# Reading mutations at a nanobody interface with CutA

The surface this binder covers is a largely helical patch, edged by loops, on the divalent-cation tolerance protein CutA from Tsuneonella. The binder is a 116-residue nanobody (VHH), numbered sequentially rather than by an antibody scheme. All structures and binding effects here are computed, not measured.

Target sequence: MSLGAPALIWTPVDTAENARNLAISIVGSGLAACANVIGPIESHFVWKGAMQRSEEYGVLIKLDARTLDAAVAMVEELHVYDVPVVIGWRADSAPPATLAFLAYGLD

Starting binder: EVQLVESGGGLVQAGGSLRLFCAASGFTFDARTYAWLRQAPGKRREWVALITKDGKTYYADSVKDRFTISRDNAKNTVSLQMNSLKPEDTAIYFCARAGLEDILLWGQGTQVTVSS

Computed backbone of the complex, before any changes:
């Protein structure tokens, strides 16, 4: 059995309900092992030249890196925003039990 | 309501090929992301392949270079061409589609059995 590498995806979304639906969908797809809904969060950004501030909810998705690119694509499609921020990255380290959890279902 | 129906499963000898189809009904044409998943007896469901709305494809390592996902938007179908089949490919295969406001939509699945 070969253990994979850990990976994460971060994406903010407008409501707790939409964050929950995204989390449920990506885990149910088999592309990710779990997802956390974090919020409310305070978001600051510039849009069309003006400073904006909004309340959002973050979805932190934990997965095996072998499915990272496919999971990022699915998250973008599931997202309620027209142009969402979806950032995925490989993590450098996790203990063996965590790696086994992230790879479970990938067999 | 939107429905997905898988077909094309059956019994095949190792080394053989099958083509699975996923037909969507109950909604107008859309270019959505579709996935194939599978579940073998006593195992958890695993992701197999994904095709994005733009036509980009992704595959699980276990099926890469043997399986090809494709779509025909005119026929509103998604297919999975499975070549060089192995006994470990034996599973129920499910088609899934990203929902509009909801979770993934699933079909009922089609059985694929690969004998040695």
């Amino acid at each position: 059995m070969s253990l994979g590498a850990p990976a994460l995806i971060w994406t903010p979304v407008d409501t707790a309900e939409n964050a929950r639906n995204l989390a449920i969908s990506i885990v149910g797809s088999g592309l990710a092992a779990c997802a956390n809904v974090i919020g409310p969060i305070e978001s600051h950004f510039v849009w069309k030249g003006a400073m904006q501030r909004s309340e959002e909810y973050g979805v932190l998705i934990k997965l095996d890196a072998r499915t990272l690119d496919a999971a990022v694509a699915m998250v973008e499609e599931l997202h309620v925003y027209d142009v969402p921020v979806v950032i995925g990255w490989r993590a450098d380290s996790a203990p063996p039990a965590t790696l086994a959890f992230l790879a479970y279902g990938l067999d | 309501e939107v429905q997905l129906v898988e077909s094309g499963g059956g019994l095949v000898q190792a080394g053989g090929s099958l083509r699975l189809f996923c037909a969507a009904s109950g909604f107008t044409f859309d270019a959505r992301t579709y996935a194939w998943l599978r579940q073998a007896p006593g195992k958890r469901r695993e992701w197999v392949a994904l095709i994005t709305k733009d036509g980009k494809t992704y595959y699980a390592d276990s099926v890469k270079d043997r399986f090809t996902i494709s779509r025909d938007n005119a026929k509103n179908t998604v297919s999975l061409q499975m070549n060089s089949l192995k006994p470990e490919d034996t599973a129920i295969y499910f088609c899934a589609r990203a929902g509009l406001e909801d979770i993934l939509l699933w079909g009922q699945g089609t059985q694929v059995t690969v004998s040695s």

At the start, the binder's CDR1 meets target Glu77 and Met74, while CDR2 lies against Asp69, Ala70, Ala73 and Met74. CDR3 reaches target Ser29 and Met74, and framework residues rest on the bordering loops. Every mutation is in the binder, and each design is compared with its parent, the best design so far.

## Design 1: Ala98Gly

Ala98, in CDR3, only grazes target Glu77 and Leu78. Would the glycine variant bind better or worse than the parent?

Prediction: Much better. The Gly98 backbone hydrogen-bonds to target Glu77, as does that of binder Thr33, which gives up its side-chain bond. Removing the methyl group may let the loops settle around the glutamate. This becomes the parent.

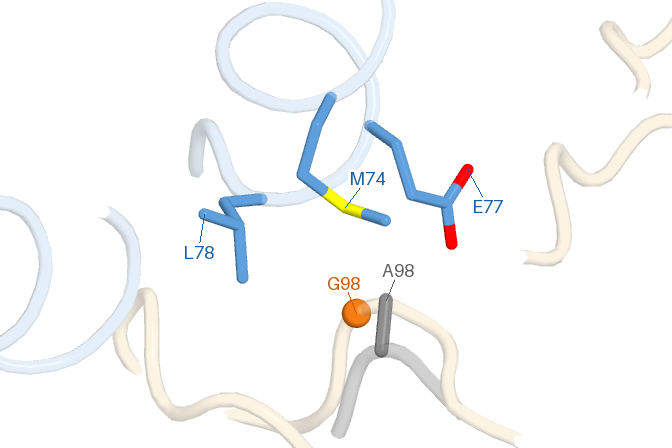
Ala98Gly near target Met74, Glu77 and Leu78, with the old side chain gray, the new one orange and target residues blue. Throughout, dashed lines are the polar contacts of just the one model drawn; the description keeps to bonds found in a majority of the models.

## Design 2: Tyr58Leu, Gly98Asn and Ile103Phe

Tyr58 in CDR2 rests on target Asp69 and Ala70, Gly98 bonds to Glu77, and Ile103 in CDR3 touches Asn21. Weaker or stronger with all three replaced?

Prediction: Far weaker, with no reliable pose. Restoring a side chain at 98 may crowd the loop, but the three effects cannot be separated.

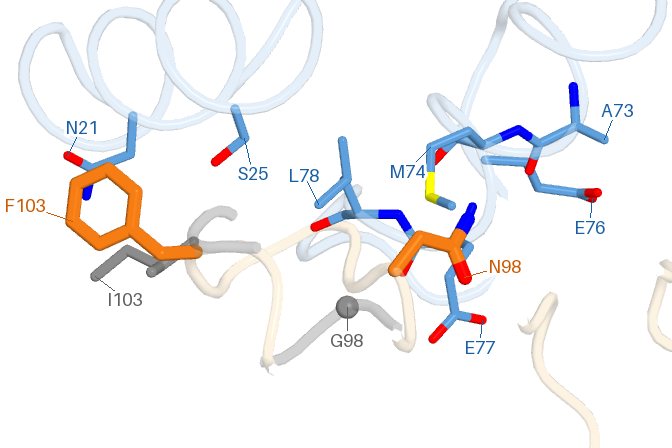
Ile103Phe and Gly98Asn laid onto the parent's pose, near target Asn21, Ser25 and Glu77.

## Design 3: Glu101Leu

Glu101, in CDR3, hydrogen-bonds through its backbone to target Asn21 and sits near the like charge of Glu17. Can the leucine variant out-bind the parent?

Prediction: No, it falls far short, and no convincing complex forms. Removing a charge repulsion should help, so the contacts leave this unexplained.

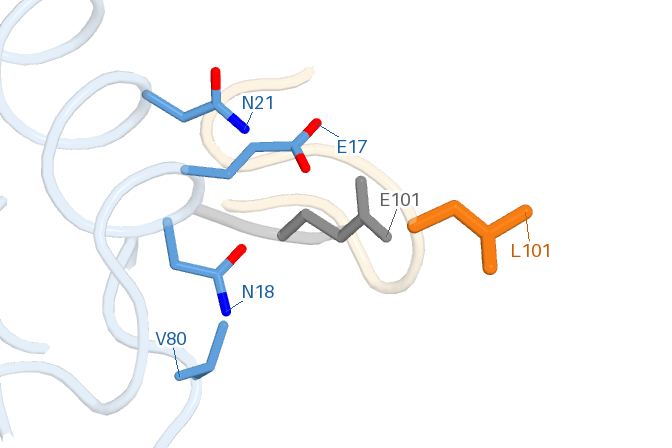
Glu101Leu laid onto the parent's pose, near target Glu17, Asn18 and Asn21.

## Design 4: Thr33Ile, Glu101Leu and Ile103Thr

Thr33 in CDR1 touches and bonds to target Glu77, Glu101 bonds to Asn21, and Ile103 leans on Asn21. What do these mutations together do to binding?

Prediction: Binding becomes stronger. Ile33 packs against target Met74, Glu77 and Leu78, while Leu101 has no lasting contact and Thr103 just brushes Asn21 and Ser25. Binder Arg32, Thr52 and Lys53 gain contacts with Glu77 as Gly98 loses its bond.

Isoleucine plausibly suits the nonpolar Met74 and Leu78, though no design tests it alone. Glu101Leu, harmful by itself, evidently depends on context. All three mutations are carried forward.

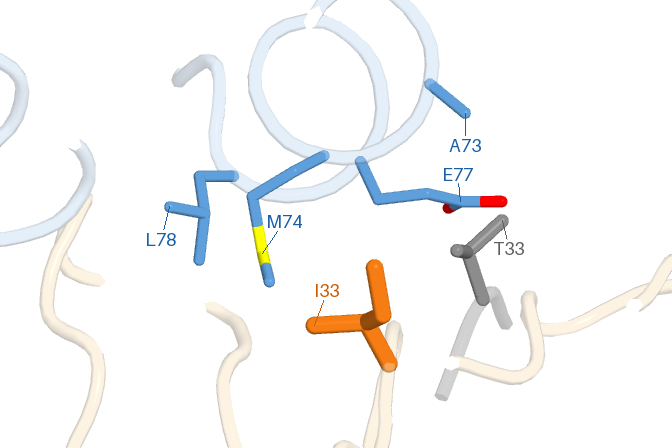
Thr33Ile near target Ala73, Met74, Glu77 and Leu78.

## Design 5: Leu50Phe, Lys53Val and Tyr58Met

In CDR2, Leu50 sits on target Ala70 and Met74, the Lys53 backbone bonds to Glu77, and Tyr58 covers Asp69, Ala70 and Ala73. Will these mutations let the binder engage more strongly?

Prediction: No, much less strongly. Phe50 adds target Ala73, but Val53 loses hold of the target and Met58 keeps only Ala70. Binder Leu104 also leaves Met74. These losses probably outweigh the extra packing.

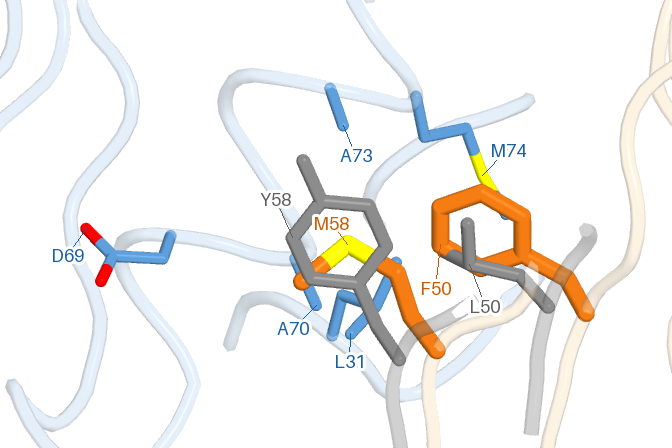
Leu50Phe and Tyr58Met near target Asp69, Ala70, Ala73 and Met74.

## Design 6: Thr52Asn

Thr52, in CDR2, lies against target Glu77. If we put asparagine here, do we lose affinity?

Prediction: Yes, affinity falls sharply, and the binder has no dependable placement. The longer amide may fit poorly where compact, branched threonine sits.

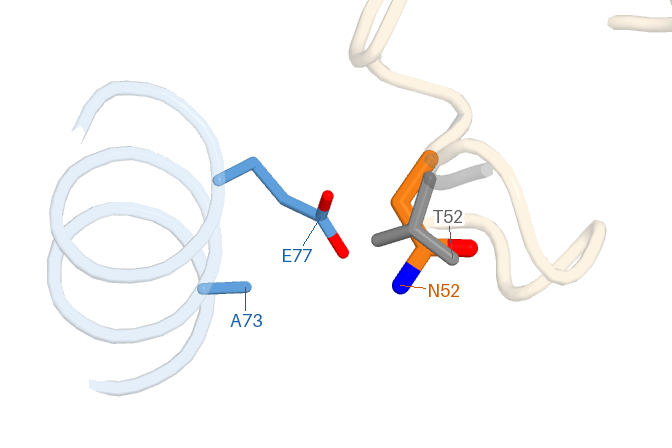
Thr52Asn near target Ala73 and Glu77.

## Design 7: Thr103Met

Thr103 makes only slight contact with target Asn21 and Ser25. Would the methionine variant bind better or worse?

Prediction: Worse. Met103 packs on target Asn21 and other contacts appear, but binder Arg32 loses its hydrogen bond to the Glu77 backbone. That loss may matter, though the contacts give no clear explanation.

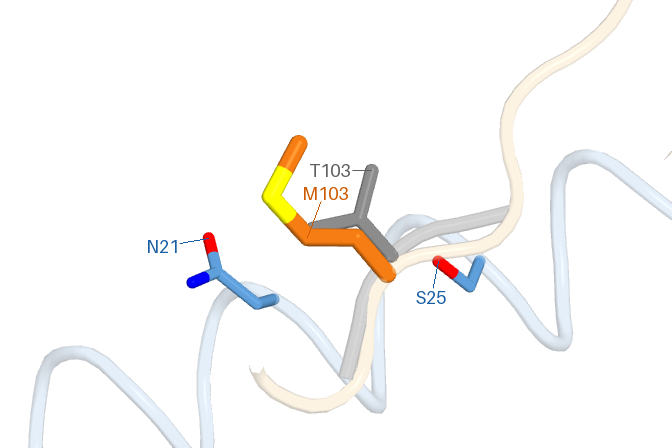
Thr103Met near target Asn21 and Ser25.

## Design 8: Leu100Ile

Leu100, in CDR3, skims target Val80. Weaker or stronger with isoleucine?

Prediction: Neither. Ile100 makes no consistent target contact, suggesting that this position contributes little with either isomer. The parent keeps leucine.

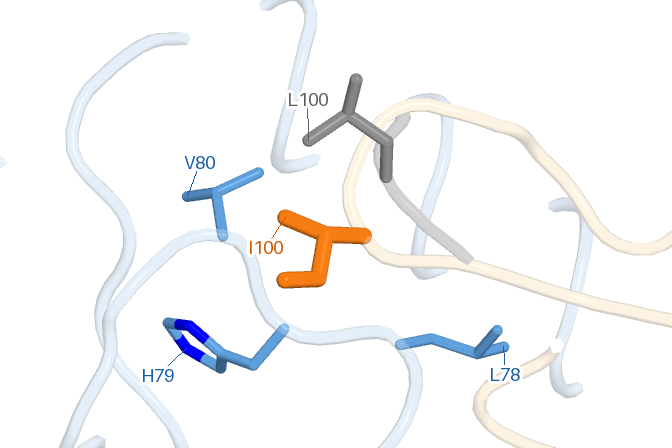
Leu100Ile near target Leu78, His79 and Val80.

## Design 9: Asp102Ala

Asp102, in CDR3, hydrogen-bonds through its backbone to target Ser25. Can the alanine variant out-bind the parent?

Prediction: Yes, it can. Ala102 keeps that bond, packs on target Asn21 and Leu22, and forms a backbone-to-backbone hydrogen bond with Leu78. The binder's Leu101 backbone also bonds to Asn21. A small, uncharged side chain probably tucks in where burying a carboxylate would be costly. This becomes the parent.

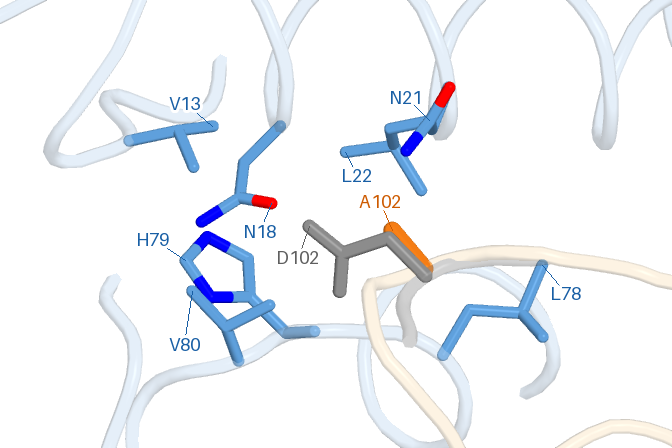
Asp102Ala near target Asn21, Leu22, Leu78 and Val80.

## Design 10: Leu104Gln

Leu104, in CDR3, lies on target Ser25, Ser29 and Met74, with its backbone bonded to Ser25. What consequence does glutamine have for binding?

Prediction: Binding becomes much weaker, and no trustworthy pose emerges. A polar amide is probably a poor substitute for leucine's hydrophobic contact with Met74.

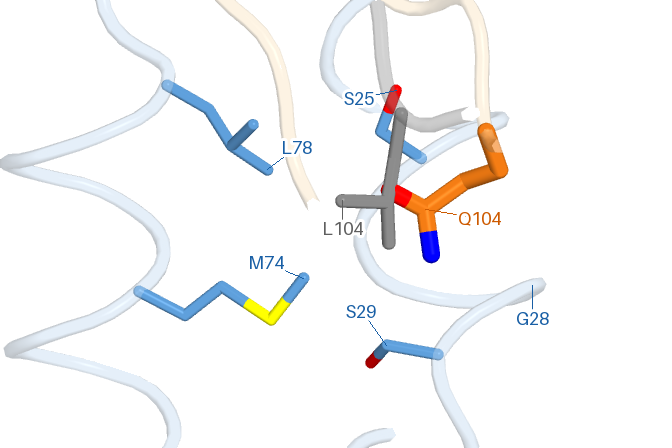
Leu104Gln near target Ser25, Ser29, Met74 and Leu78.

## Design 11: Tyr58Arg

Tyr58 spans target Asp69, Ala70 and Ala73. Will arginine let the binder engage more strongly?

Prediction: No, less strongly. Arg58 touches only Ala70 and forms no salt bridge with Asp69. Binder Lys53 and Leu104 lose their contacts with target Glu77 and Met74, respectively. A flat ring seems to cover this stretch of helix better than a flexible, charged chain.

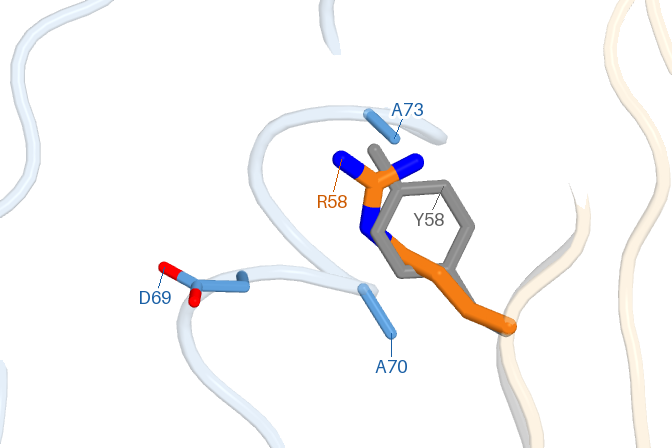
Tyr58Arg near target Asp69, Ala70 and Ala73.

## Design 12: Leu50Trp

Leu50 nestles against target Ala70 and Met74. If we substitute tryptophan, do we lose affinity?

Prediction: Yes, a great deal. Trp50 hydrogen-bonds to the target's Ala70 backbone and reaches Ala73, Met74 and Glu77. However, Glu77 loses its salt bridge with binder Arg32 and its bond to Lys53. The bulky ring likely gains contacts by displacing its neighbours.

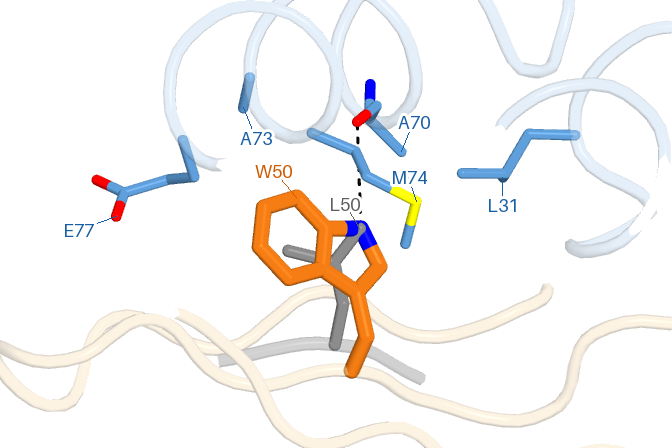
Leu50Trp near target Ala70, Ala73, Met74 and Glu77.

## Design 13: Tyr58Val

The parent's Tyr58 lies across target Asp69, Ala70 and Ala73. Would the valine variant bind better or worse?

Prediction: Much worse. Val58 reaches only Ala70, and binder Arg32 loses both its salt bridge and its hydrogen bond to Glu77. Valine is probably too short to cover the patch, and the effect appears to spread to CDR1.

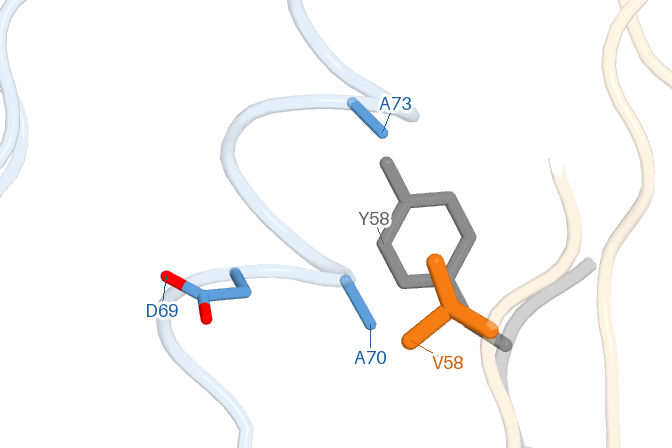
Tyr58Val near target Asp69, Ala70 and Ala73.

## Design 14: Arg32Lys

Arg32, in CDR1, packs on target Glu77, forms a salt bridge with it and hydrogen-bonds to its backbone. Weaker or stronger with lysine?

Prediction: Neither. Lys32 hardly reaches Glu77, but the binder's Ile33 backbone gains a bond to it, perhaps compensating. The salt bridge therefore looks dispensable here. The parent keeps arginine.

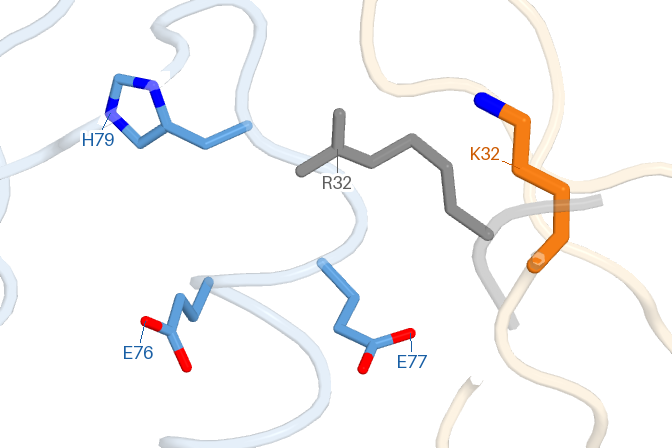
Arg32Lys near target Glu76, Glu77 and His79.

## Design 15: Arg32Gly, Ala102Thr and Leu104Val

Arg32 grips target Glu77, Ala102 fits against Asn21 and Leu22, and Leu104 covers Ser25, Ser29 and Met74. Can the triple variant out-bind the parent?

Prediction: No, it falls well short, without a credible pose. Threonine may crowd position 102, and the shorter side chains at 32 and 104 may miss their partners, but none can be singled out.

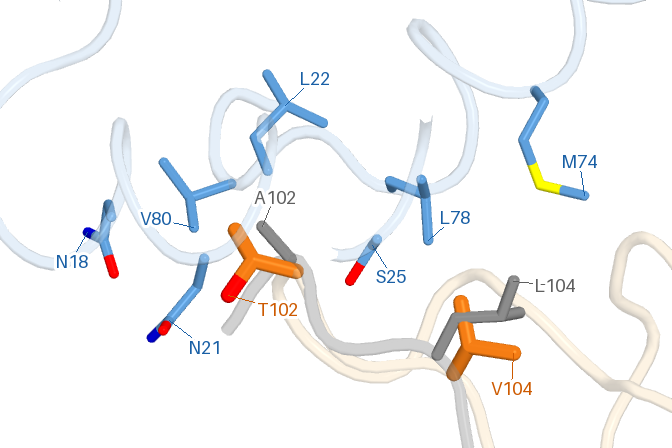
Ala102Thr and Leu104Val near target Asn21, Leu22, Ser25 and Met74.

## Design 16: Lys53Arg

Lys53 hydrogen-bonds to target Glu77 through its own backbone. What does arginine do to binding?

Prediction: Binding is essentially unchanged. Arg53 makes the same bond, so swapping one long, basic side chain for another probably disturbs little. The parent keeps lysine.

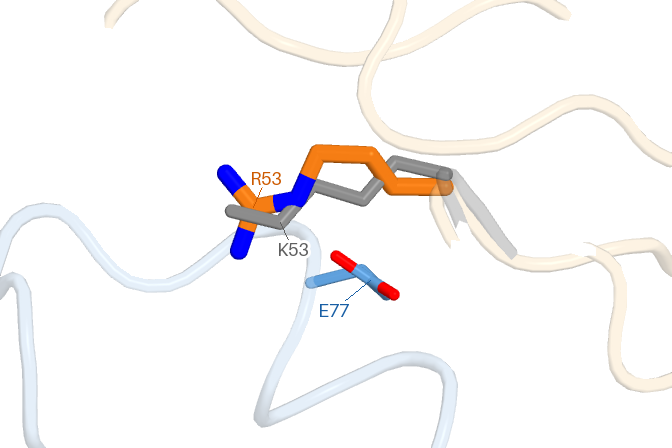
Lys53Arg near target Glu77.

## Design 17: Lys53Thr, Ala102Leu and Leu104Asp

Lys53 bonds to target Glu77, Ala102 sits against Asn21 and Leu22, and Leu104 rests on Ser25, Ser29 and Met74. Will these mutations let the binder engage more strongly?

Prediction: No, far less strongly, with no well-defined complex. A charge at 104 may be unwelcome, as glutamine's polarity seems to be, but the other mutations could also contribute.

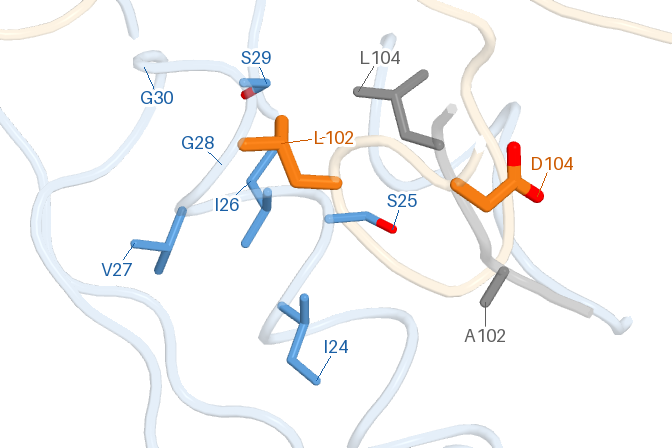
Ala102Leu and Leu104Asp laid onto the parent's pose, near target Ser25, Gly28 and Ser29.

## Design 18: Thr52Asn, Tyr58Ile and Ala102Asn

Thr52 touches target Glu77, Tyr58 covers Asp69, Ala70 and Ala73, and Ala102 meets Asn21 and Leu22. If we replace all three, do we lose affinity?

Prediction: Yes, heavily, and the binder's placement is uncertain. Thr52Asn alone does similar damage in an earlier parent, so this says little about the other two mutations.

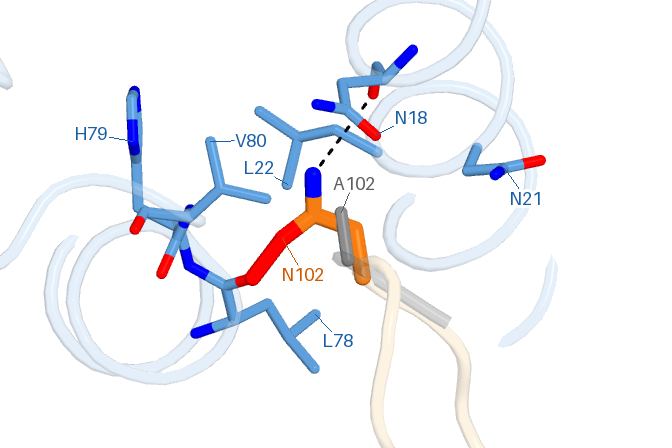
Ala102Asn near target Asn18, Asn21, Leu22 and Leu78.

## The best design

Design 9 is the best overall, carrying Thr33Ile, Ala98Gly, Glu101Leu, Asp102Ala and Ile103Thr. It has a confidently modelled interface and is predicted to bind far better than the starting binder.

Final binder: EVQLVESGGGLVQAGGSLRLFCAASGFTFDARIYAWLRQAPGKRREWVALITKDGKTYYADSVKDRFTISRDNAKNTVSLQMNSLKPEDTAIYFCARGGLLATLLWGQGTQVTVSS

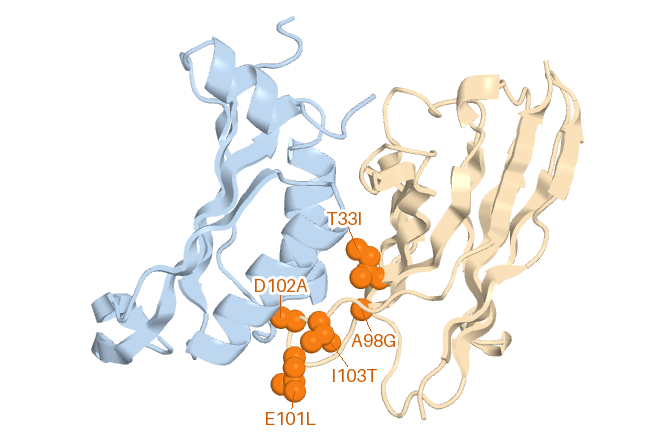
The final complex, with the target pale blue, the binder pale orange and side chains that differ from the start as orange spheres.

## What this target wants from a binder

The predictions favor a binder that surrounds target Glu77 and covers the nonpolar surface near Met74. Binder Arg32, Ile33, Thr52 and the Lys53 backbone meet the glutamate, with either arginine or lysine acceptable at 32 or 53. Ile33, Leu50 and Leu104 supply medium-sized hydrophobic side chains against Met74, while the Tyr58 ring spans target Asp69, Ala70 and Ala73. Framework Leu37, Arg44 and Trp47 add packing, though none is tested by mutation.

In CDR3, the predictions favor glycine at 98 and alanine at 102, which appear to let the backbone approach and hydrogen-bond to the target. Leucine at 101 is supported only alongside Ile33 and Thr103.

They disfavor large aromatics at 50, asparagine at 52, loss of the ring at 58, methionine at 103 and polar side chains at 104. Larger residues at 98 and 102 also look risky, though that evidence comes partly or wholly from combined mutations. Extra contacts at one position are no guarantee of better predicted binding, especially when they cost contacts with target Glu77.